Scientist: The target is the proteinase inhibitor I42 chagasin domain-containing protein from Niabella.

Target sequence: MEKKITLQIGETVQLQLESLGGAGYSWVIAQNDEQVTGVKLSGTEREPRKNEPVGGSSVTNVSVIGTGKGVSSIKLEQKRIWETDKEPLKTVVIEATVV

Starting minibinder: GFLLTGVYYPKDDGYVILYLFRDGRLYNVPFDIKKDKYYVQFRELGSNVWKLVTSPSDISDKDVEYLKKLNKYYLDIFEKLQ

Co-folded model of the target and the binder:
């Protein structure tokens, strides 16, 4: 999946990705120009309790904040981090222009 | 001790994965059936960043051995259900 966004310095754009944490997949930041954009991934934040489902959240939230003028090609990959010999399950590319 | 919060039984992917919680950390213990190999990974509550256990400073060898034995127990259950 490829997405293009334009944002001002200090502006935040949010998006959601499908979570497969129950199967051991997580989203990782494979590429980002940190001089141009800040990227944060977030999900379930609370302590699990007995008799509760594992993982909690069905989405991963992605926050992109403009930090400097330029263009950043942000690459997010959904993978099992111990599988170094396999392609990511999914790849998301965000072409971010910060003005 | 560890609180077991779930077990992932394999479909086509050949993994048995334990999910555990202890002292503000979430743990996964994947076992790759084809490779006959265990992994242990953890993340802090509030973080979306998993780290592989690579040293005793992350988790004790005794705890790692316990988690591997627990995973073997659930693998044996899965194999009996085949």
């Amino acid at each position: 999946m490829e997405k293009k966004i334009t944002l001002q310095i200090g502006e935040t754009v949010q998006l959601q990705l499908e979570s497969l944490g129950g199967a051991g997949y997580s989203w990782v930041i494979a590429q980002n120009d940190e001089q141009v954009t800040g990227v944060k991934l977030s999900g379930t934040e609370r302590e699990p309790r007995k008799n509760e489902p594992v993982g909690g959240s069905s989405v991963t939230n992605v926050s992109v904040i403009g930090t400097g003028k330029g263009v950043s090609s942000i690459k997010l990959e959904q993978k099992r981090i111990w599988e170094t010999d396999k392609e990511p399950l999914k790849t998301v590319v965000i072409e971010a222009t910060v003005v | 001790g560890f609180l077991l919060t779930g077990v992932y039984y394999p479909k086509d992917d050949g993994y048995v994965i334990l999910y555990l919680f202890r002292d503000g950390r979430l743990y996964n213990v994947p076992f790759d059936i084809k490779k006959d190999k265990y992994y242990v990974q953890f993340r802090e509550l509030g973080s979306n960043v998993w780290k592989l256990v690579t040293s005793p400073s992350d988790i004790s060898d005794k705890d790692v051995e316990y988690l591997k034995k627990l995973n073997k127990y659930y693998l044996d259950i899965f194999e009996k259900l085949q």

Colleague: Every structure and every effect on binding described here is computed rather than measured.

Scientist: Does pairing Y19L with Y39M in the binder undermine what the starting design does well?

Colleague: Yes, it weakens predicted binding. Y19, on strand 2, hydrogen-bonds to the target backbone at G21, G22 and G24, while Y39, on strand 4, rests against target W82. The variant cannot be placed reliably on the target, so its contacts are unknown, and neither substitution can be blamed alone.

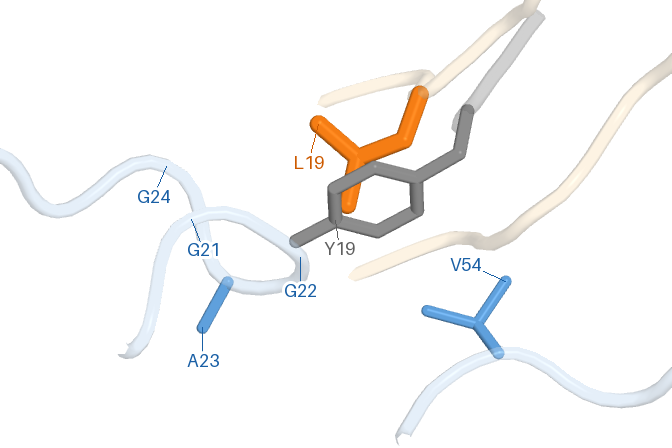
Y19L near target G21 to G24 and V54, with the old side chain gray, the new one orange and target residues blue. Only one of the repeated predictions is pictured each time, with dashes for its possible hydrogen bonds; the description keeps to bonds found in a majority of the models.

Scientist: Suppose someone swaps in Y19N alone. Is that an upgrade?

Colleague: Yes, a predicted upgrade, and it becomes the current lead. Asparagine keeps the hydrogen bond and packing at target G22 but gives up G21, G24 and V54. Binder I17 now meets target A23, so a small polar side chain may let this glycine-rich loop settle more comfortably.

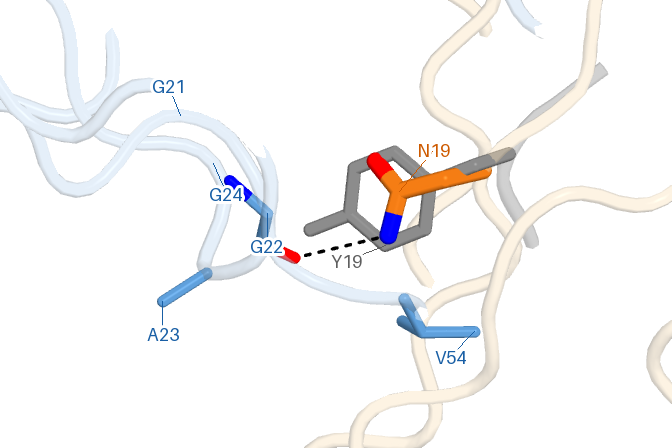
Y19N beside target G21 to G24 and V54.

Scientist: Briefly, what do Y8F and N19H together do to binding?

Colleague: They are predicted to impair it. On strand 1, F8 keeps tyrosine's contact with target A23 and also touches G22, while H19 engages G22 much as asparagine does. These contacts don't explain the decline, though binder L45 does lose touch with target E45.

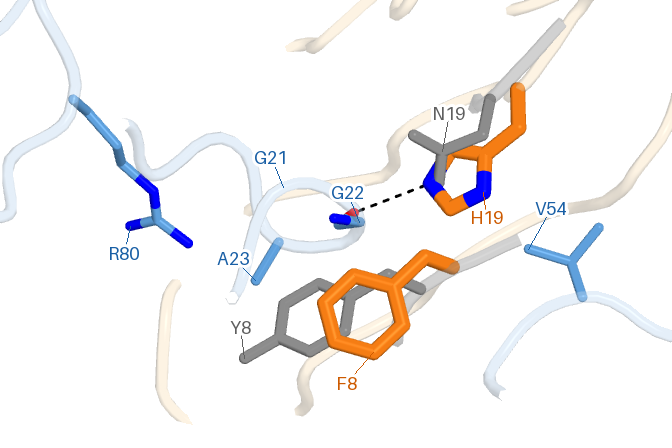
Y8F and N19H with target G21 to A23, V54 and R80.

Scientist: Does a variant with N19Y and N48V bind more tightly than the current lead?

Colleague: No, far less tightly, by prediction. Tyrosine regains target G21 and V54, but already trails asparagine when compared alone. In a binder loop, V48 still lies against target L41 and S42 but lacks asparagine's hydrogen bond to the L41 backbone. Both substitutions may contribute.

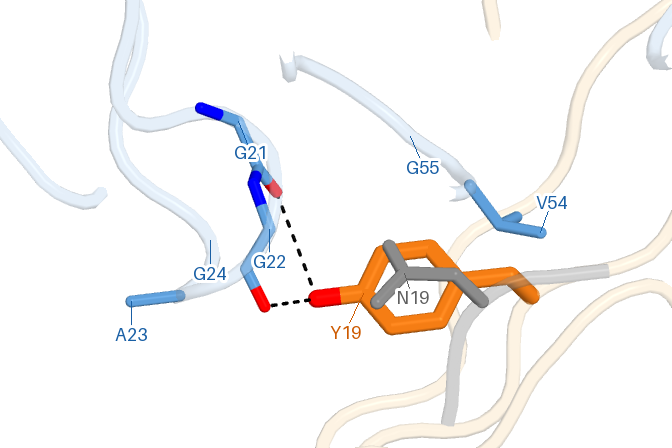
N19Y near target G21 to G24, V54 and G55.

Scientist: Would L45Y outcompete the current lead for the target?

Colleague: Plausibly not; they are predicted to be evenly matched, so leucine stays. Either loop residue lies along target E45, R46 and E47. Tyrosine adds a hydrogen bond to the E47 backbone, which may merely replace one with water.

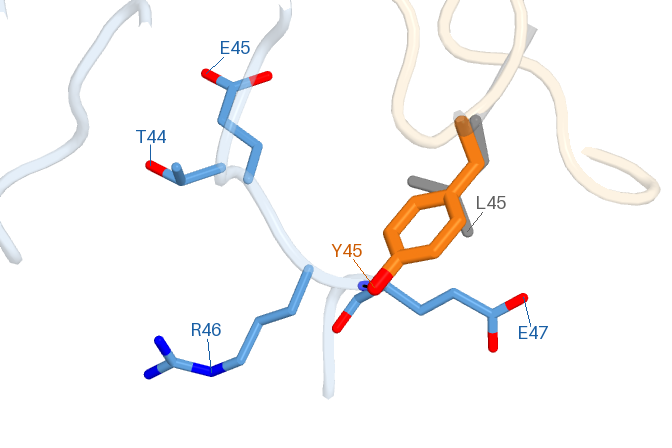
L45Y alongside target T44 to E47.

Scientist: Up, down or flat: where does N48G take binding?

Colleague: Up, in the prediction, and it joins N19 in the current lead. Asparagine's packing against target L41 and S42 goes, and glycine hydrogen-bonds to L41 backbone to backbone. Binder S47 pairs likewise with target G43, and binder L3 reaches target P48 and R49. Removing the side chain probably lets the loop lie close along the target strand.

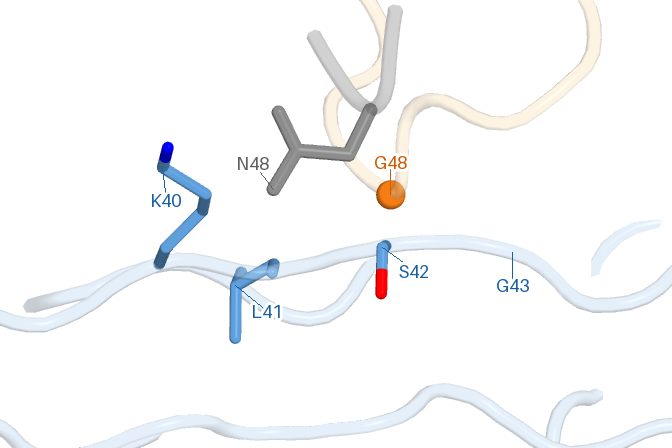
N48G beside target K40 to G43.

Scientist: Does V49M undermine the current lead?

Colleague: No, predicted binding keeps pace, and valine is retained. This loop valine only grazes target L41, whereas the longer methionine settles against it. Binder N28 and W50 also gain contacts at target G22 and G21, respectively, without evident benefit.

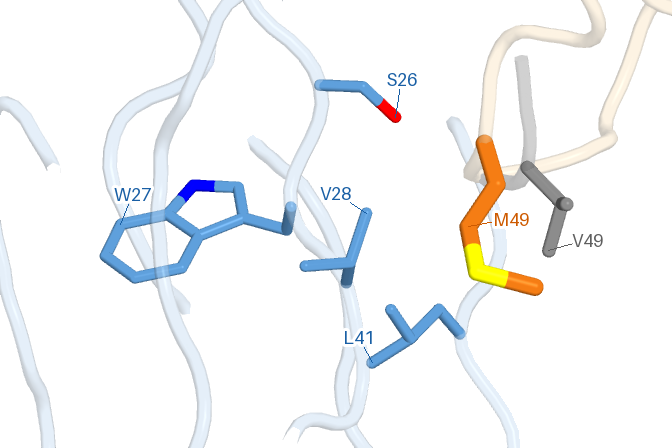
V49M near target S26 to V28 and L41.

Scientist: Would swapping in N28R and G48T be an upgrade?

Colleague: No, a large predicted downgrade. On strand 3, R28 keeps asparagine's hydrogen bond to target G21 and adds bonds to G24 and S26. But T48 trades the backbone pairing with target L41 for packing, binder Q41 loses its bond to target G24, and binder R43 loses its salt bridge to target E45. The larger side chains may displace useful interactions, though their effects can't be separated.

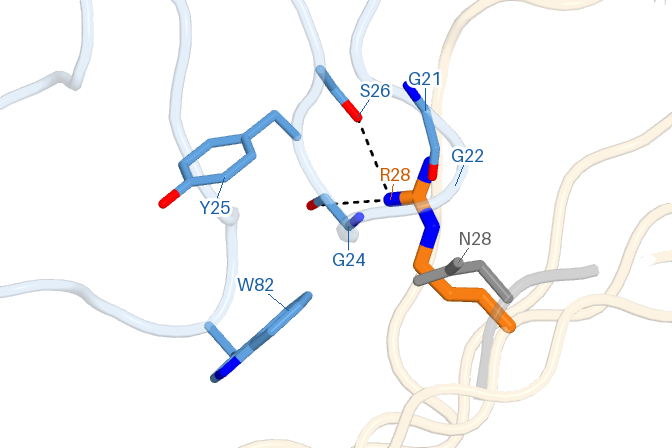
N28R among target G21, G22, G24 to S26 and W82.

Scientist: In brief, D13P with R43F, and binding?

Colleague: Predicted binding is severely impaired. Loop residue D13 forms a salt bridge with target R80, and R43, on strand 4, forms one with target E45. Proline makes no lasting contact, and phenylalanine only leans on E45. Losing the charge pairs is a plausible cause, although binder S47 also parts from target G43.

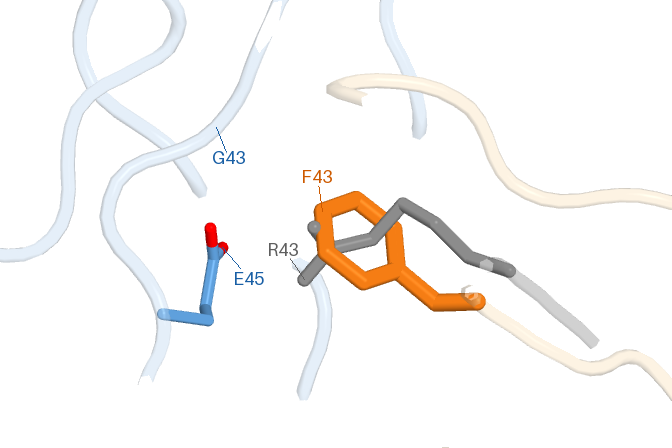
R43F beside target G43 and E45.

Scientist: Does the Y15D variant hold the target more tightly?

Colleague: No, it is expected to bind less tightly. Y15, on strand 2, lies against target R80 and W82 and hydrogen-bonds to W82 and E83. Aspartate sustains none of this, and the salt bridge from binder D13 goes too. It probably lacks the necessary reach and surface, and E83 may repel it.

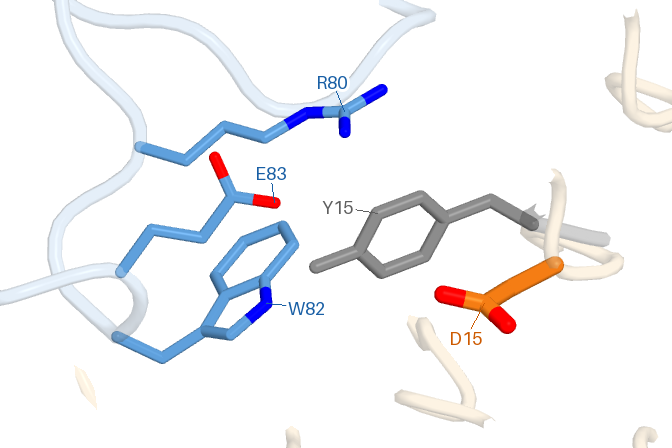
Y15D with target R80, W82 and E83.

Scientist: Would G48S beat the current lead to the target?

Colleague: No, it is predicted to lose. Serine touches target S42, but the backbone bonds from binder positions 48 and 47 to target L41 and G43 disappear. Even a small side chain seems to disturb that pairing.

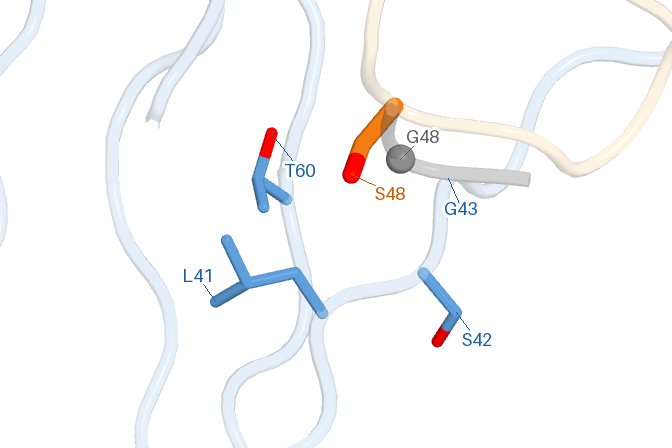
G48S near target L41 to G43 and T60.

Scientist: Is R43Y up, down or flat?

Colleague: Flat, as modelled, so arginine stays. Tyrosine replaces the salt bridge to target E45 with a hydrogen bond and packing, suggesting that a neutral polar partner can serve. Binder S47 loses its bond to target G43 here too, so that bond alone seems dispensable.

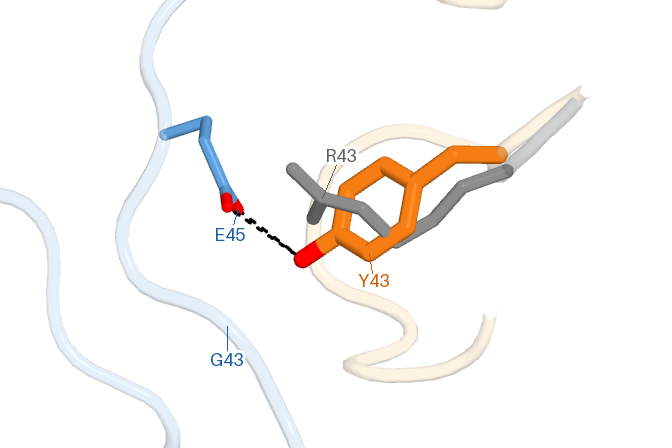
R43Y beside target G43 and E45.

Scientist: Do L26F and R43K together undermine what the current lead does well?

Colleague: No, they are predicted to build on it, and both are carried forward. On strand 3, L26 only brushes target E45 and P48, while the broader phenylalanine rests against both. Lysine preserves the salt bridge to E45. Aromatic rings often sit well against proline, but this trial cannot assign the gain to either substitution.

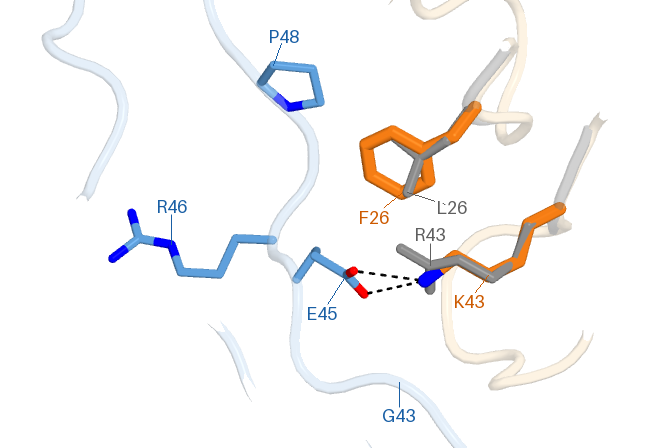
L26F and R43K with target G43, E45, R46 and P48.

Scientist: Suppose I17E and N28L go in. An upgrade?

Colleague: No, a steep downgrade in computed binding. On strand 2, E17 keeps isoleucine's contact with target A23 and adds hydrogen bonds to the A23 and G24 backbone. L28 touches target G24 but forfeits asparagine's bond to G21. Binder N19 and Q41 also lose their bonds to this loop. That disruption, or partly burying a charge, may outweigh the additions.

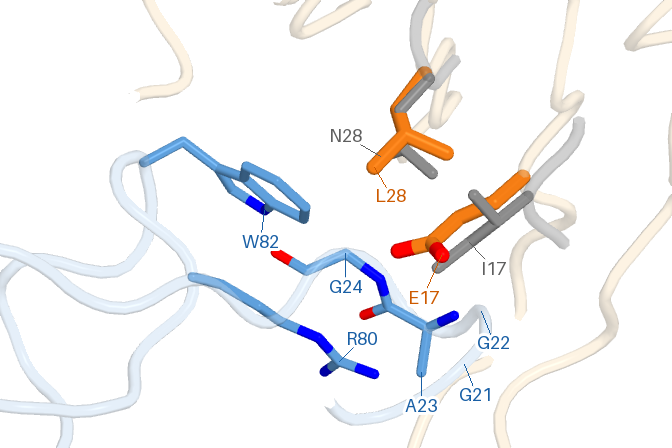
I17E and N28L near target G21 to G24, R80 and W82.

Scientist: Briefly, Q41A and binding?

Colleague: It greatly impairs predicted binding. Q41, on strand 4, hydrogen-bonds to the backbone of target G24, which alanine's methyl group cannot do. That suggests an important anchor, though the variant's placement is too uncertain to describe its contacts.

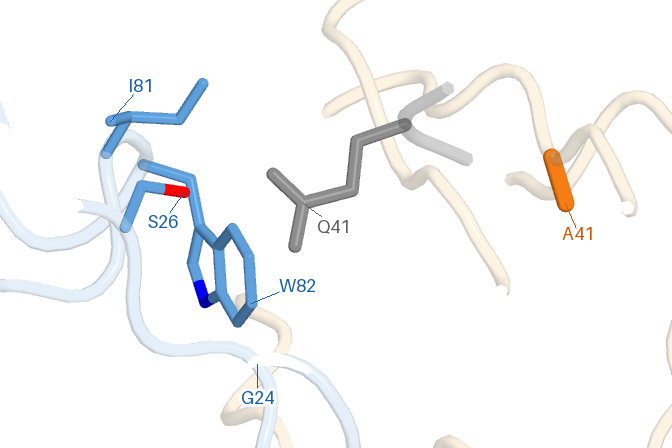
Q41A, laid onto the earlier design's pose, with target G24, S26, I81 and W82.

Scientist: Does L52T bind more tightly than the current lead?

Colleague: No, less tightly, according to the prediction. Loop residue L52 nestles against target I81 and W82, whereas the shorter, more polar threonine hardly reaches I81 and probably covers this hydrophobic patch poorly. Binder Q41 also exchanges its bond to target G24 for contact with W82.

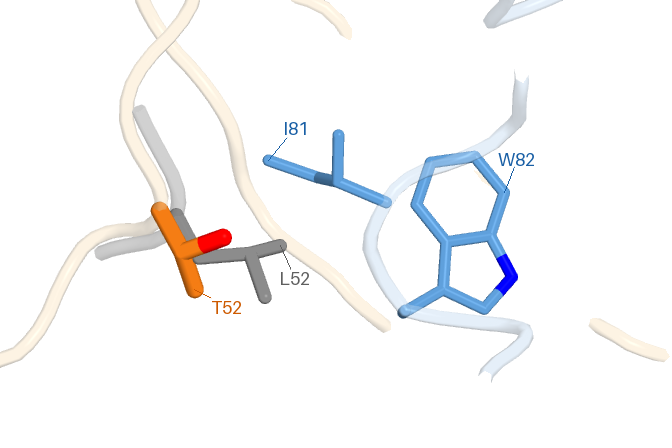
L52T beside target I81 and W82.

Scientist: Which design is best overall?

Colleague: The one carrying Y19N, L26F, R43K and N48G, whose predicted binding is far better than the starting design's, with a confidently modelled interface.

Its sequence: GFLLTGVYYPKDDGYVILNLFRDGRFYNVPFDIKKDKYYVQFKELGSGVWKLVTSPSDISDKDVEYLKKLNKYYLDIFEKLQ

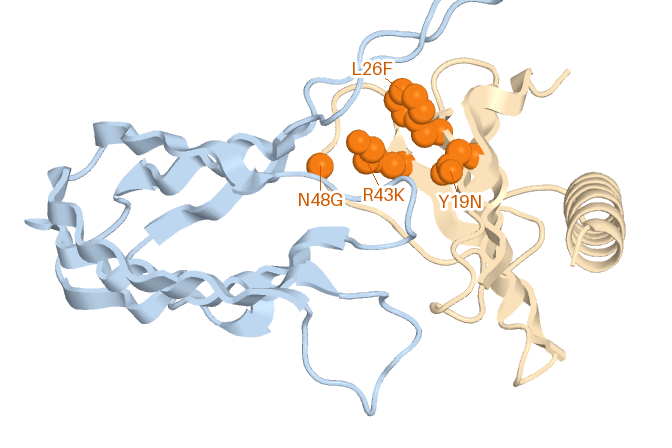
The final complex, with the target pale blue, the binder pale orange and side chains that differ from the start as orange spheres.

Scientist: So what does this target want from a binder?

Colleague: Along the target's G21 to G24 loop, the predictions favor neutral amides that hydrogen-bond to backbone: binder N19, N28 and Q41, with I17 against target A23. Beside the target's L41 to G43 strand, they favor glycine at binder position 48.

Around target R80 to E83, they favor aromatic Y15 and hydrophobic L52, accompanied by Y39 and acidic D13. At target E45 and P48, the favored combination is an aromatic ring at binder position 26 and lysine at 43.

They argue against adding a side chain at binder position 48, enlarging N19, or shortening Y15, Q41 or L52. Extra contacts alone bring no dependable predicted gain, especially when existing hydrogen bonds to the target backbone are lost in exchange.